# Designing an antibody against the BRCT domain of Mycobacterium leprae DNA ligase

The target sequence: SVLPTCEGLTIVVTGSLAGFSRDDAKEAIVARGGKVAGSVSKKIAYVVVGDLPGYKYDKAVELGVPILNEDGFRLLLEQGPPVQQVVD

The starting antibody Fv, with VH and VL each numbered sequentially: VH: EVQLQQSGAELVKPGASVKLSCTASGFTDDKFYMHWVKQRPEQGLEWIGRIDTEDMDTKYDPKFQGKATITADTSSNTAYLQLSSLTSEDTAVYYCARSYPMQYWGQGTTLTVSS VL: DIVLTQSQKFMSTSVGDRVSVTCKASQNVGGNLAWYQQKPGQSPKALIYSASLRYSGVPDRFTGSGSGTDFTLTISNVQSEDLAEYFCQQLRSGTRTFGGGTKLEIK

The predicted pose of the binder on its target:
């Protein structure tokens, strides 16, 4: 079984990933306790960005939603969210 | 191929208003952000604001609130920048830019405000 | 507001050199930083988004690095056509603030 590294997280995927089909990425997130959304809002934990992202990338940047490239996505699936210290 | 074509140069008097346009062609996205940027030689690039064409929401840099109004007409693939109460400080080149977030830039429109 | 400072207004280099343009943000912007090149008489051209990702068609001698508040655009093997002004831009807040620019001159 896989670790629940995405438990409680809602994730958007945009653009084309080299190592994941759109369905593979969704399955990987769900298998780890996460949810996949089709649109970006402040409730989104991460936006995973592949090649040629579009409007969803722009929205994520504007709302301050964390952005992951494909390598960051793989780390999220394997290790879960990093521990961060929020600085003003 | 994608293009952002901006309207031609403008020479206007202080106190007037002007409306600059930016027409997109070759894009396939049905929703997008369009940004406007001001450039004066000594001041570099200044972001004016952007419009989100999903809901026509606009955001502006505080320095341009009250000065600039950004609109769009998706049926003509055109965004507009209206500048009001013009002064010599508004003399600049104005660019439109789009996706992601500003990969594509128009050629610029020179605005000269002169008495 | 987030202020971006490019501390070097002018830099001079030679063809074949390696040069680094710096950009410091007044607040943490994470990886939400872009770099632009503007050659004399031209519109800006996008080079880097998300701090380190090159736009399509940008030569790999242009490298973006950094996160948080300290960012660098490195140009290796400088070419004569790299004569330009370089701007950083923060993308974290609803405003899209630019740095003041760095003019790169080629000897």
């Amino acid at each position: 079984s896989v670790l629940p590294t995405c438990e409680g997280l809602t994730i958007v995927v945009t653009g084309s990933l080299a190592g994941f089909s759109r369905d593979d990425a969704k399955e990987a997130i769900v298998a780890r306790g996460g949810k996949v959304a089709g649109s970006v809002s402040k409730k989104i934990a991460y936006v995973v960005v592949g090649d040629l992202p579009g409007y969803k990338y722009d929205k994520a940047v504007e709302l301050g939603v964390p952005i992951l490239n494909e390598d960051g996505f793989r780390l999220l699936l394997e290790q879960g969210p990093p521990v961060q210290q929020v600085v003003d | 191929e994608v293009q952002l074509q901006q309207s031609g140069a403008e020479l206007v008097k202080p106190g007037a208003s002007v409306k600059l346009s930016c027409t997109a062609s070759g894009f396939t996205d049905d929703k997008f952000y369009m940004h406007w940027v001001k450039q004066r030689p000594e001041q570099g690039l200044e972001w004016i604001g952007r419009i989100d064409t999903e809901d026509m929401d606009t955001k502006y840099d505080p320095k341009f609130q009250g000065k600039a109004t950004i609109t769009a007409d998706t049926s003509s693939n055109t965004a507009y920048l209206q500048l009001s109460s013009l002064t010599s400080e508004d003399t600049a080149v104005y660019y439109c830019a789009r996706s992601y977030p500003m990969q594509y830039w128009g050629q610029g429109t020179t605005l000269t405000v002169s008495s | 507001d987030i202020v971006l400072t490019q501390s070097q207004k002018f830099m001079s280099t030679s063809v074949g050199d390696r040069v680094s343009v710096t950009c410091k943000a007044s607040q943490n912007v994470g990886g939400n930083l872009a770099w632009y090149q503007q050659k004399p008489g031209q519109s800006p051209k996008a080079l880097i988004y998300s701090a380190s990702l090159r736009y399509s068609g940008v030569p790999d001698r242009f490298t973006g690095s950094g996160s948080g508040t300290d960012f660098t655009l490195t140009i290796s093997n400088v070419q004569s056509e790299d004569l330009a002004e370089y701007f950083c831009q923060q993308l974290r807040s609803g405003t899209r603030t630019f740095g003041g620019g760095t003019k790169l001159e080629i000897k």

Every structure and binding effect here is a computed prediction, not a measurement.

## The VH loops and the target helix

VH R50 in CDR-H2 forms a salt bridge with target E62, and VH Y100 in CDR-H3 rests against target P53 and Y57. Does a variant with VH R50Y and Y100F outperform the starting design?

No, it is predicted to underperform and is dropped. It cannot be placed reliably on the target, so there are no contacts to explain why.

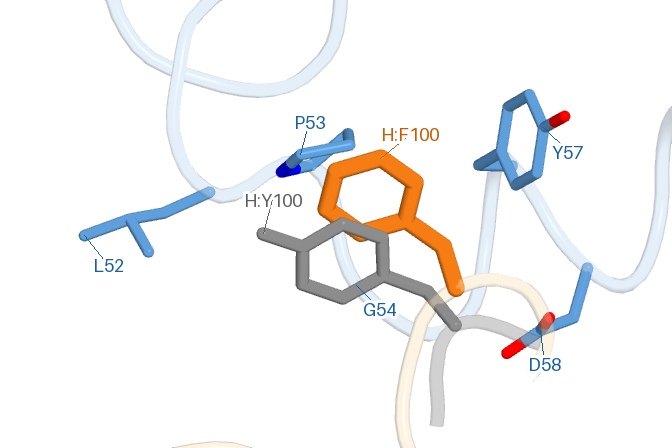
VH Y100F near target P53, Y57 and D58, with the old side chain gray, the new one orange and target residues blue. Each close-up shows one of several predicted models, with close polar atoms joined by dashes; the text goes by what most predictions agree on, which may be fewer bonds.

VH P101 in CDR-H3 only grazes target Y57 and D58. Is VH P101G favourable or unfavourable for binding?

Favourable, by prediction, and this becomes the best design so far. The glycine backbone hydrogen-bonds to target D58. Proline has no backbone NH to donate and stiffens a loop, so glycine plausibly supplies both a donor and the freedom to aim it. Nearby contacts rearrange too, with VH K59 gaining a salt bridge to target E62.

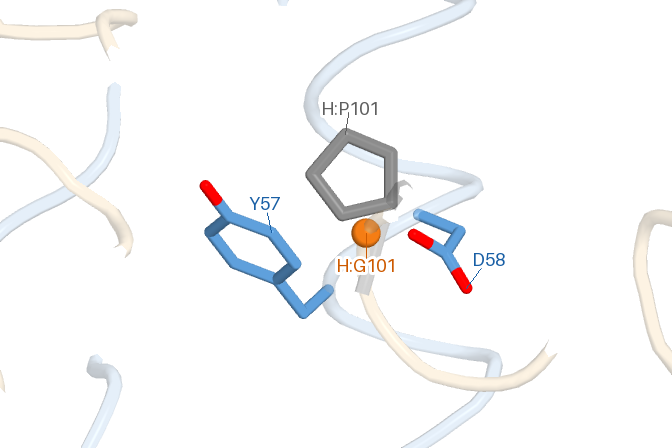
VH P101G beside target Y57 and D58.

VH F32 in CDR-H1 brushes target Y55. With VH F32Y, would the complex be more or less stable?

About equally stable, the prediction says, so F32 stays. Tyrosine makes the same glancing contact, and its hydroxyl apparently finds nothing useful to do.

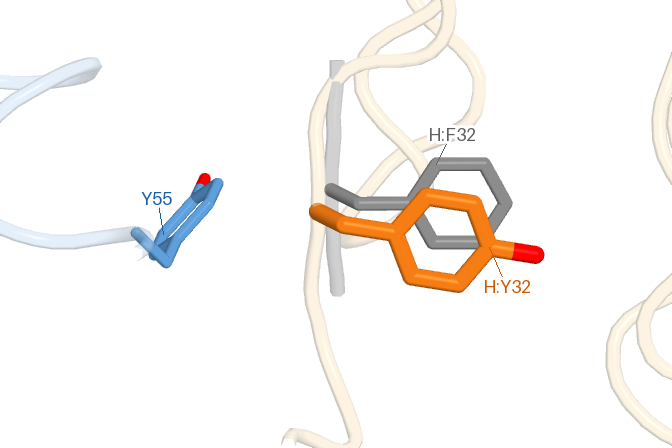
VH F32Y beside target Y55.

VH K31 in CDR-H1 lies against target Y55, VL R54 in CDR-L2 skims target D51, and VL R92 in CDR-L3 has no lasting contact. True or false: VH K31W with VL R54I and R92F makes a weaker binder?

True, it is predicted to be far weaker, with no dependable binding position. Three positive charges give way to hydrophobic groups at once, and the culprit cannot be identified.

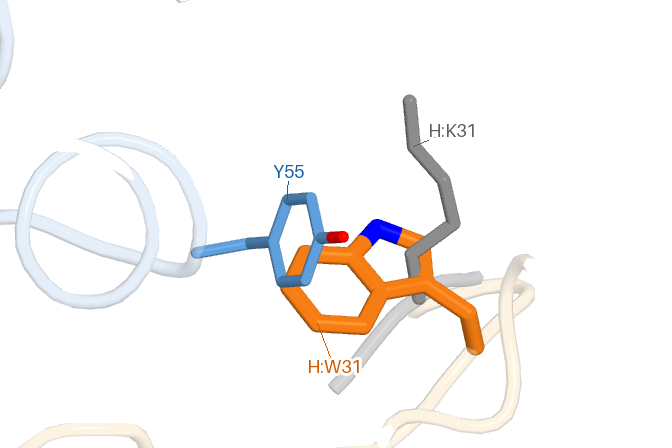
VH K31W near target Y55, with the variant laid onto the earlier design's pose.

In CDR-H2, VH R50 pairs with target E62, while VH D52 hydrogen-bonds to target Y55 and forms a salt bridge with target K59. VL G94 in CDR-L3 grazes target V61 and E62. Do VH R50S and D52E, together with VL G94D, damage the interface?

Yes, predicted binding suffers greatly. The antibody shifts, and neither VH S50 nor VL D94 keeps a steady contact. VH E52 holds target Y55 but loses K59. The lost salt bridges may contribute, as may adding an acid near target E62.

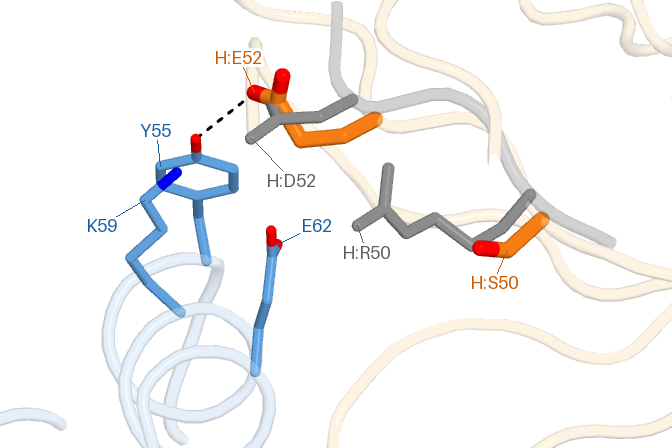
VH D52E and R50S near target Y55, K59 and E62.

With VH G101 in place, VH Y100 lies along target L52, P53 and G54, and VH R50 still pairs with target E62. How is binding affected by VH R50Y and Y100F now?

Hardly at all in the prediction, and the variant is set aside. VH Y50 hydrogen-bonds to target E62, perhaps compensating for the salt bridge, while VH F100 meets target P53, G54 and Y57. This pair was harmful alongside VH P101, so its effect seems to depend on the surrounding loop.

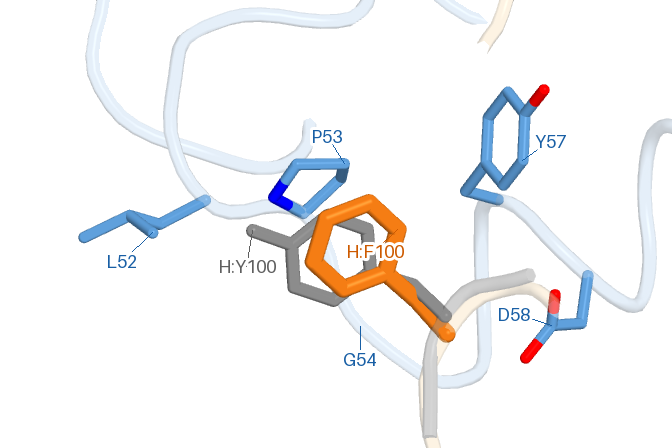
VH Y100F near target L52, P53, G54 and Y57.

## CDR-H3 and its neighbours

VH Y33 in CDR-H1 spans target Y55, D58, K59 and E62, VH Y100 covers target L52 to G54, and VL L91 in CDR-L3 brushes target Y57 and V61. Does a variant with VH Y33V, VH Y100F and VL L91S outperform the best design so far?

Yes, it is predicted to, and all three replacements carry forward. VH V33 keeps target Y55 and D58. VH F100 settles against target V49, P53 and Y57, and its backbone bonds to D58. VH D29 gains a bond to the target backbone, while VL S91 just grazes target V61. Smaller neighbours may let the ring seat better, but no replacement earns the credit alone.

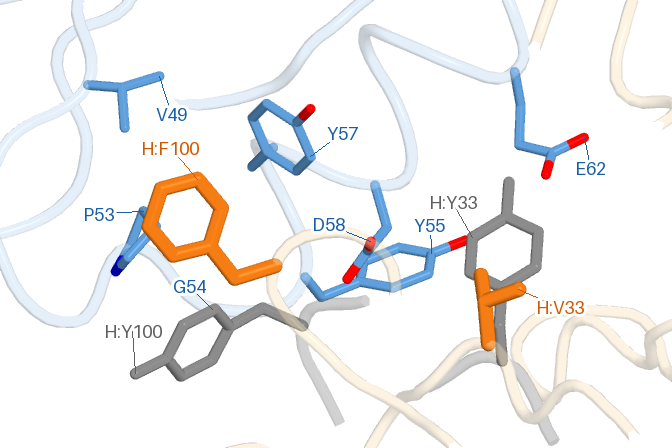
VH Y100F and Y33V among target V49, P53, Y55, Y57 and D58.

VH D29 in CDR-H1 now hydrogen-bonds to the backbone of target Y55. Is VH D29Y favourable or unfavourable?

Strongly unfavourable, according to the model. Tyrosine makes no stable contact, and the bond from VH F100 to target D58 also disappears. A bulky ring here may disturb how the neighbouring loops sit.

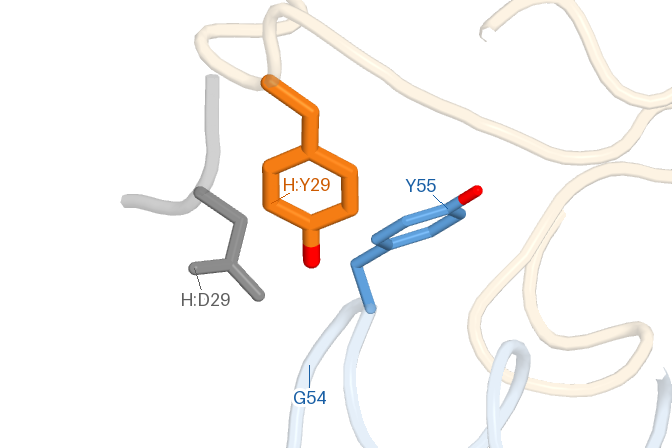
VH D29Y near target G54 and Y55.

VH F100 nestles against target V49, P53 and Y57, with its backbone bonded to D58. Would VH F100I make the complex more or less stable?

Much less stable, as modelled. Isoleucine retains target P53 and Y57 but loses V49 and the bond to D58. Being hydrophobic seems insufficient, since a short, branched side chain lacks the ring's reach and flat face.

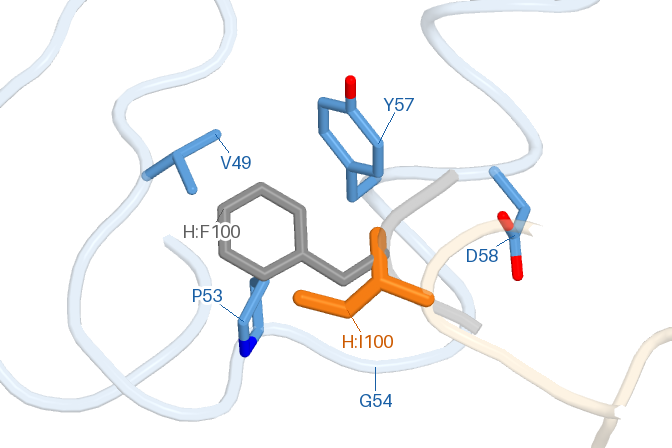
VH F100I near target V49, P53, Y57 and D58.

VH G101 bonds to target D58, the framework residue VL Y49 leans on target Y57 and I67, and VL L53 in CDR-L2 meets target N69. True or false: VH G101D with VL Y49K and L53A weakens binding?

True, and by a wide predicted margin. No trustworthy complex emerges. An aspartate beside target D58 could be repelled, though the lost VL bulk could matter as much.

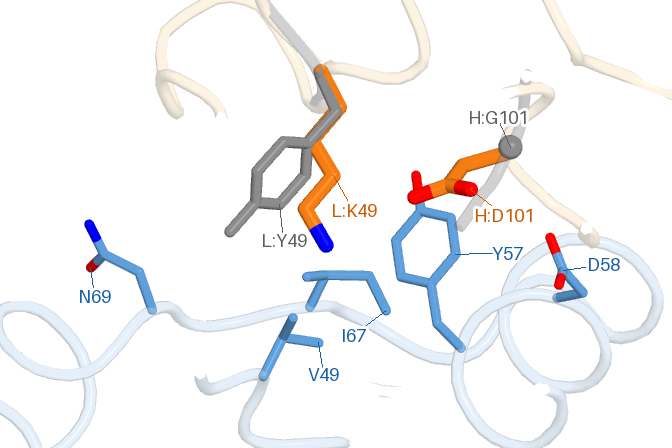
VL Y49K and VH G101D near target Y57, D58 and I67, with the variant laid onto the earlier design's pose.

VH K31 touches target Y55, VH F100 covers target V49, P53 and Y57, and VL L53 touches target N69. Do VH K31R, VH F100L and VL L53H harm the interface?

Yes, binding is expected to suffer badly, and the antibody's placement becomes uncertain. Losing the ring at VH 100 is a reasonable suspect given the isoleucine result, but it is not isolated here.

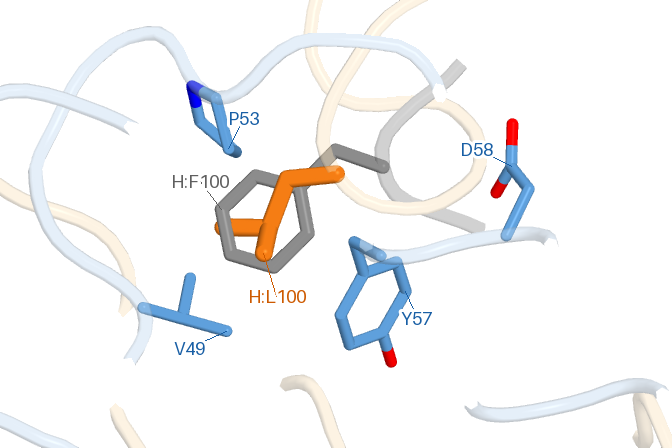
VH F100L near target V49, P53, Y57 and D58.

## The VL side and the CDR-H3 tip

VH S99 in CDR-H3 skims target D58, VL Y49 contacts target Y57 and I67, and VL G94 skims target E62. How is binding affected by VH S99T with VL Y49F and G94L?

Negatively, in the prediction. VH T99 remains marginal, VL F49 trades target I67 for V49, and VL L94 presses against target E62. Meanwhile VH F100 loses target V49 and VH D29 loses its hydrogen bond, so the new contacts may come at the expense of existing ones.

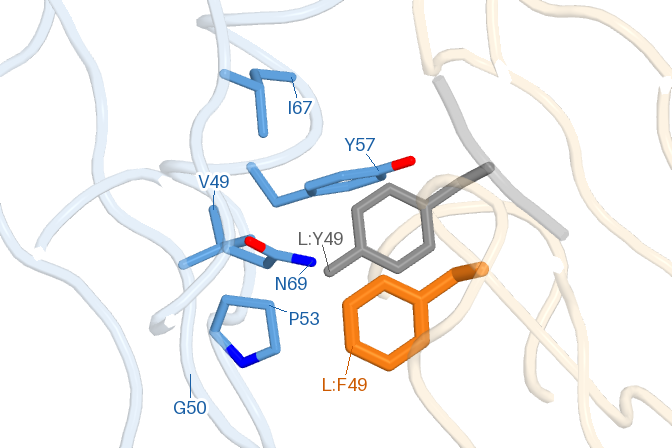
VL Y49F near target V49, Y57 and I67.

VL G94 makes only slight contact with target E62. Does VL G94N alone outperform the best design so far?

No, it is predicted to underperform by a long way. Asparagine finds no steady partner, and VH loses contacts with target Y55 and D58. CDR-L3 may need glycine's small size or flexibility here, which would fit the aspartate and leucine variants too.

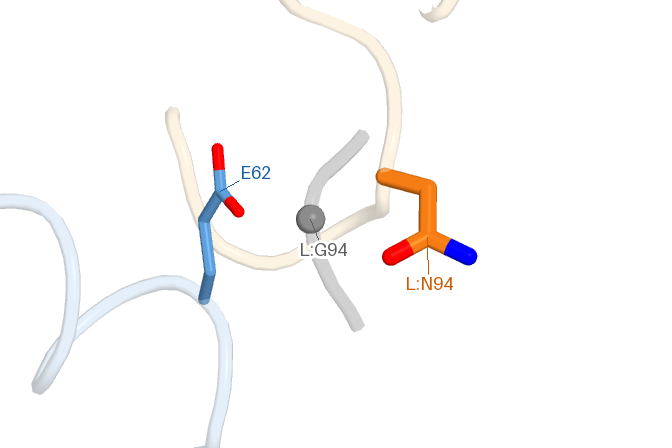
VL G94N near target E62.

VH D29 bonds to the backbone of target Y55, while VH F100 bonds to target D58 and covers V49, P53 and Y57. Is VH D29E with F100P favourable or unfavourable?

The prediction is heavily unfavourable, with no credible binding arrangement. Proline removes both the aromatic ring and the backbone NH, although the longer acid could also contribute.

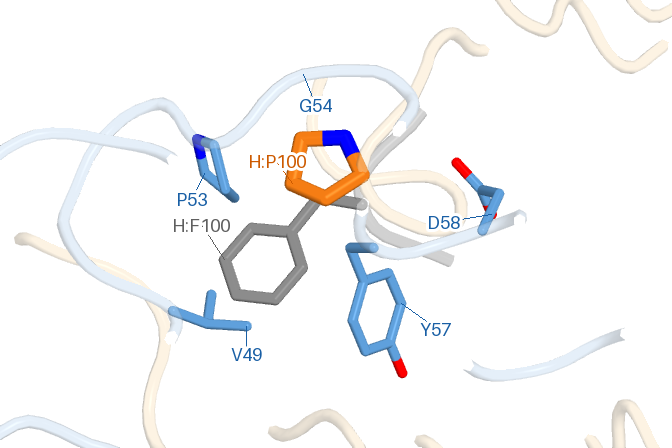
VH F100P near target V49, P53, Y57 and D58.

VH R50 pairs with target E62, VL L53 touches target N69, and VL S93 in CDR-L3 has no regular partner. Would VH R50Y with VL L53F and S93L make the complex more or less stable?

More stable, the model predicts, giving a new best design so far. VL F53 spreads across target I67, L68 and N69, VH Y50 rests against target E62, and VL L93 brushes it. Broader coverage of the target loop may offset some apparent costs: VH R50 and VL R96 no longer form salt bridges with target E62, the acidic VH D52 sits close to it, and VH D29 loses its bond.

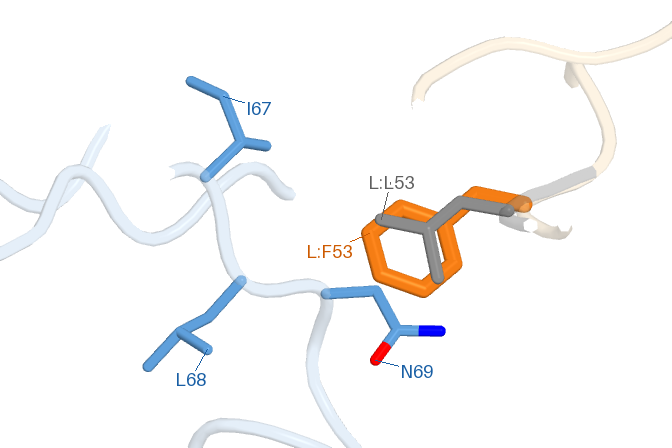
VL L53F beside target I67, L68 and N69.

VL Y49 now lies against target V49 and Y57, and VL R96 in CDR-L3 grazes target V61. True or false: VL Y49L with R96L makes a weaker binder?

True, the computed loss is large. The antibody shifts, VL L49 keeps only target Y57, and VL L96 has no steady contact. VH F100 loses target V49 and its bond to D58. Either original residue may help hold CDR-H3 in position.

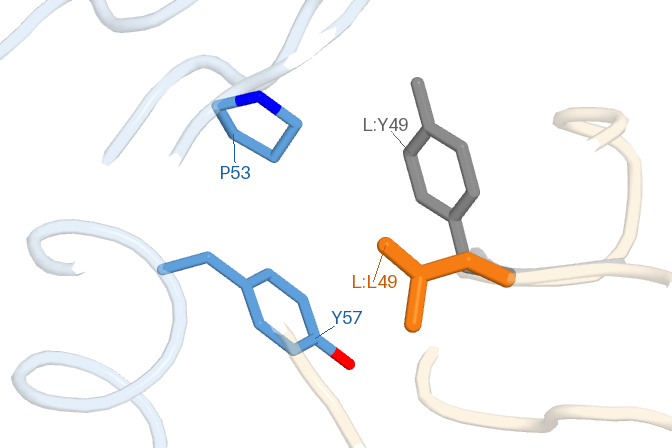
VL Y49L near target P53 and Y57, with the old binder laid onto the new pose.

VH F100 still covers target V49, P53 and Y57 and bonds to D58. Does VH F100P on its own damage the interface?

Yes, predicted binding suffers severely, and no convincing complex forms. Proline alone is therefore enough, probably because it removes the ring and the backbone donor while constraining the loop.

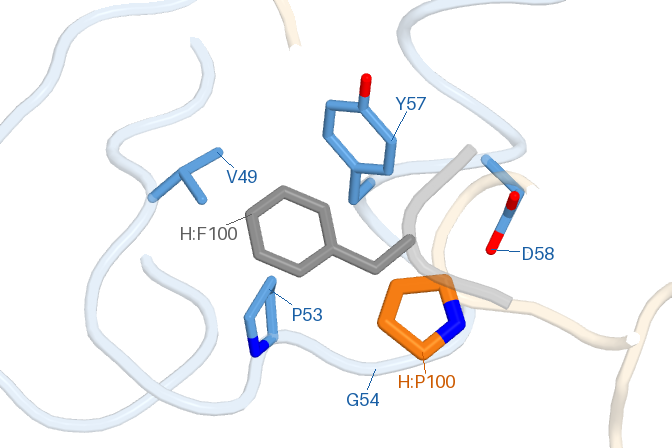
VH F100P on its own, near target V49, P53, Y57 and D58.

Neither VH M34 in CDR-H1 nor VH Q103 in CDR-H3 makes steady contact with the target. How is binding affected by VH M34L and Q103L?

Positively, by prediction, and both are kept. Neither leucine holds a contact with the target, so contacts do not explain the gain. Better internal support for the loops is one possibility.

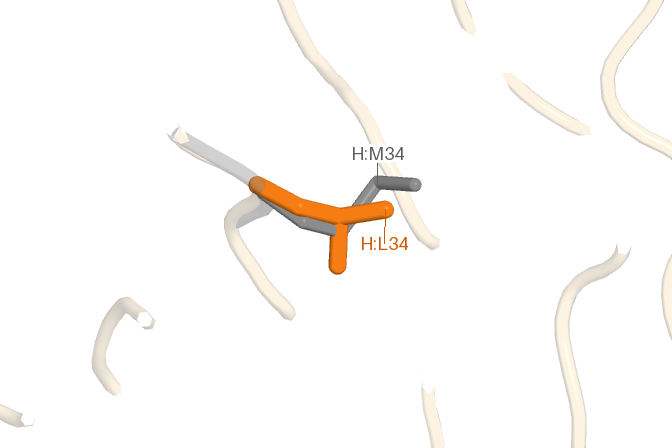
VH M34L, with no target residue close enough to be drawn.

## What the target wants

That last variant is the best overall, with a confidently modelled interface and predicted binding far better than the start. It carries VH Y33V, M34L, R50Y, Y100F, P101G and Q103L, plus VL L53F, L91S and S93L.

Its sequence: VH: EVQLQQSGAELVKPGASVKLSCTASGFTDDKFVLHWVKQRPEQGLEWIGYIDTEDMDTKYDPKFQGKATITADTSSNTAYLQLSSLTSEDTAVYYCARSFGMLYWGQGTTLTVSS VL: DIVLTQSQKFMSTSVGDRVSVTCKASQNVGGNLAWYQQKPGQSPKALIYSASFRYSGVPDRFTGSGSGTDFTLTISNVQSEDLAEYFCQQSRLGTRTFGGGTKLEIK

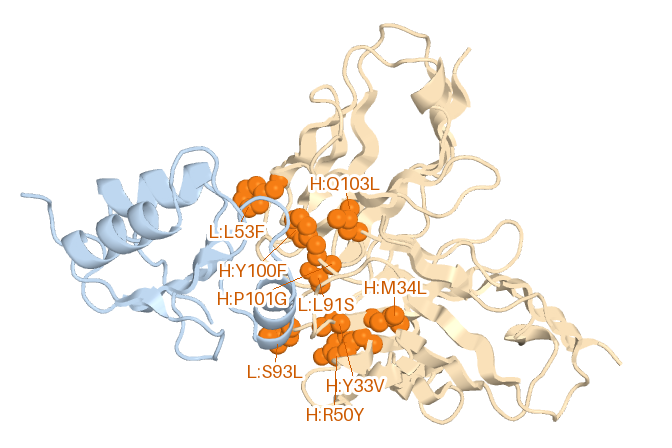
The final complex, with the target pale blue, the binder pale orange and side chains that differ from the start as orange spheres.

The predictions favour an aromatic ring at VH 100 against target V49, P53 and Y57, followed by glycine at VH 101, with the backbone of each bonding to target D58. On the VL side, they favour Y49 against target V49 and Y57, F53 over target L68 and N69, and glycine at 94, whose backbone bonds to that of target V61 in the final model.

Along the target helix, VH K31 and V33 flank target Y55, while the acidic VH D52 and E54 hydrogen-bond to it and pair with target K59. Target E62 accepts VH Y50 in place of a salt bridge in this setting. Support for VH V33, VH Y50 and VL F53 comes only from combined replacements.

The clearest things to avoid are isoleucine or proline at VH 100, proline at VH 101, tyrosine at VH 29 and asparagine at VL 94. Overall, the models favour aromatic coverage around target Y57, acids near target K59, and glycines where the antibody's backbone meets the helix.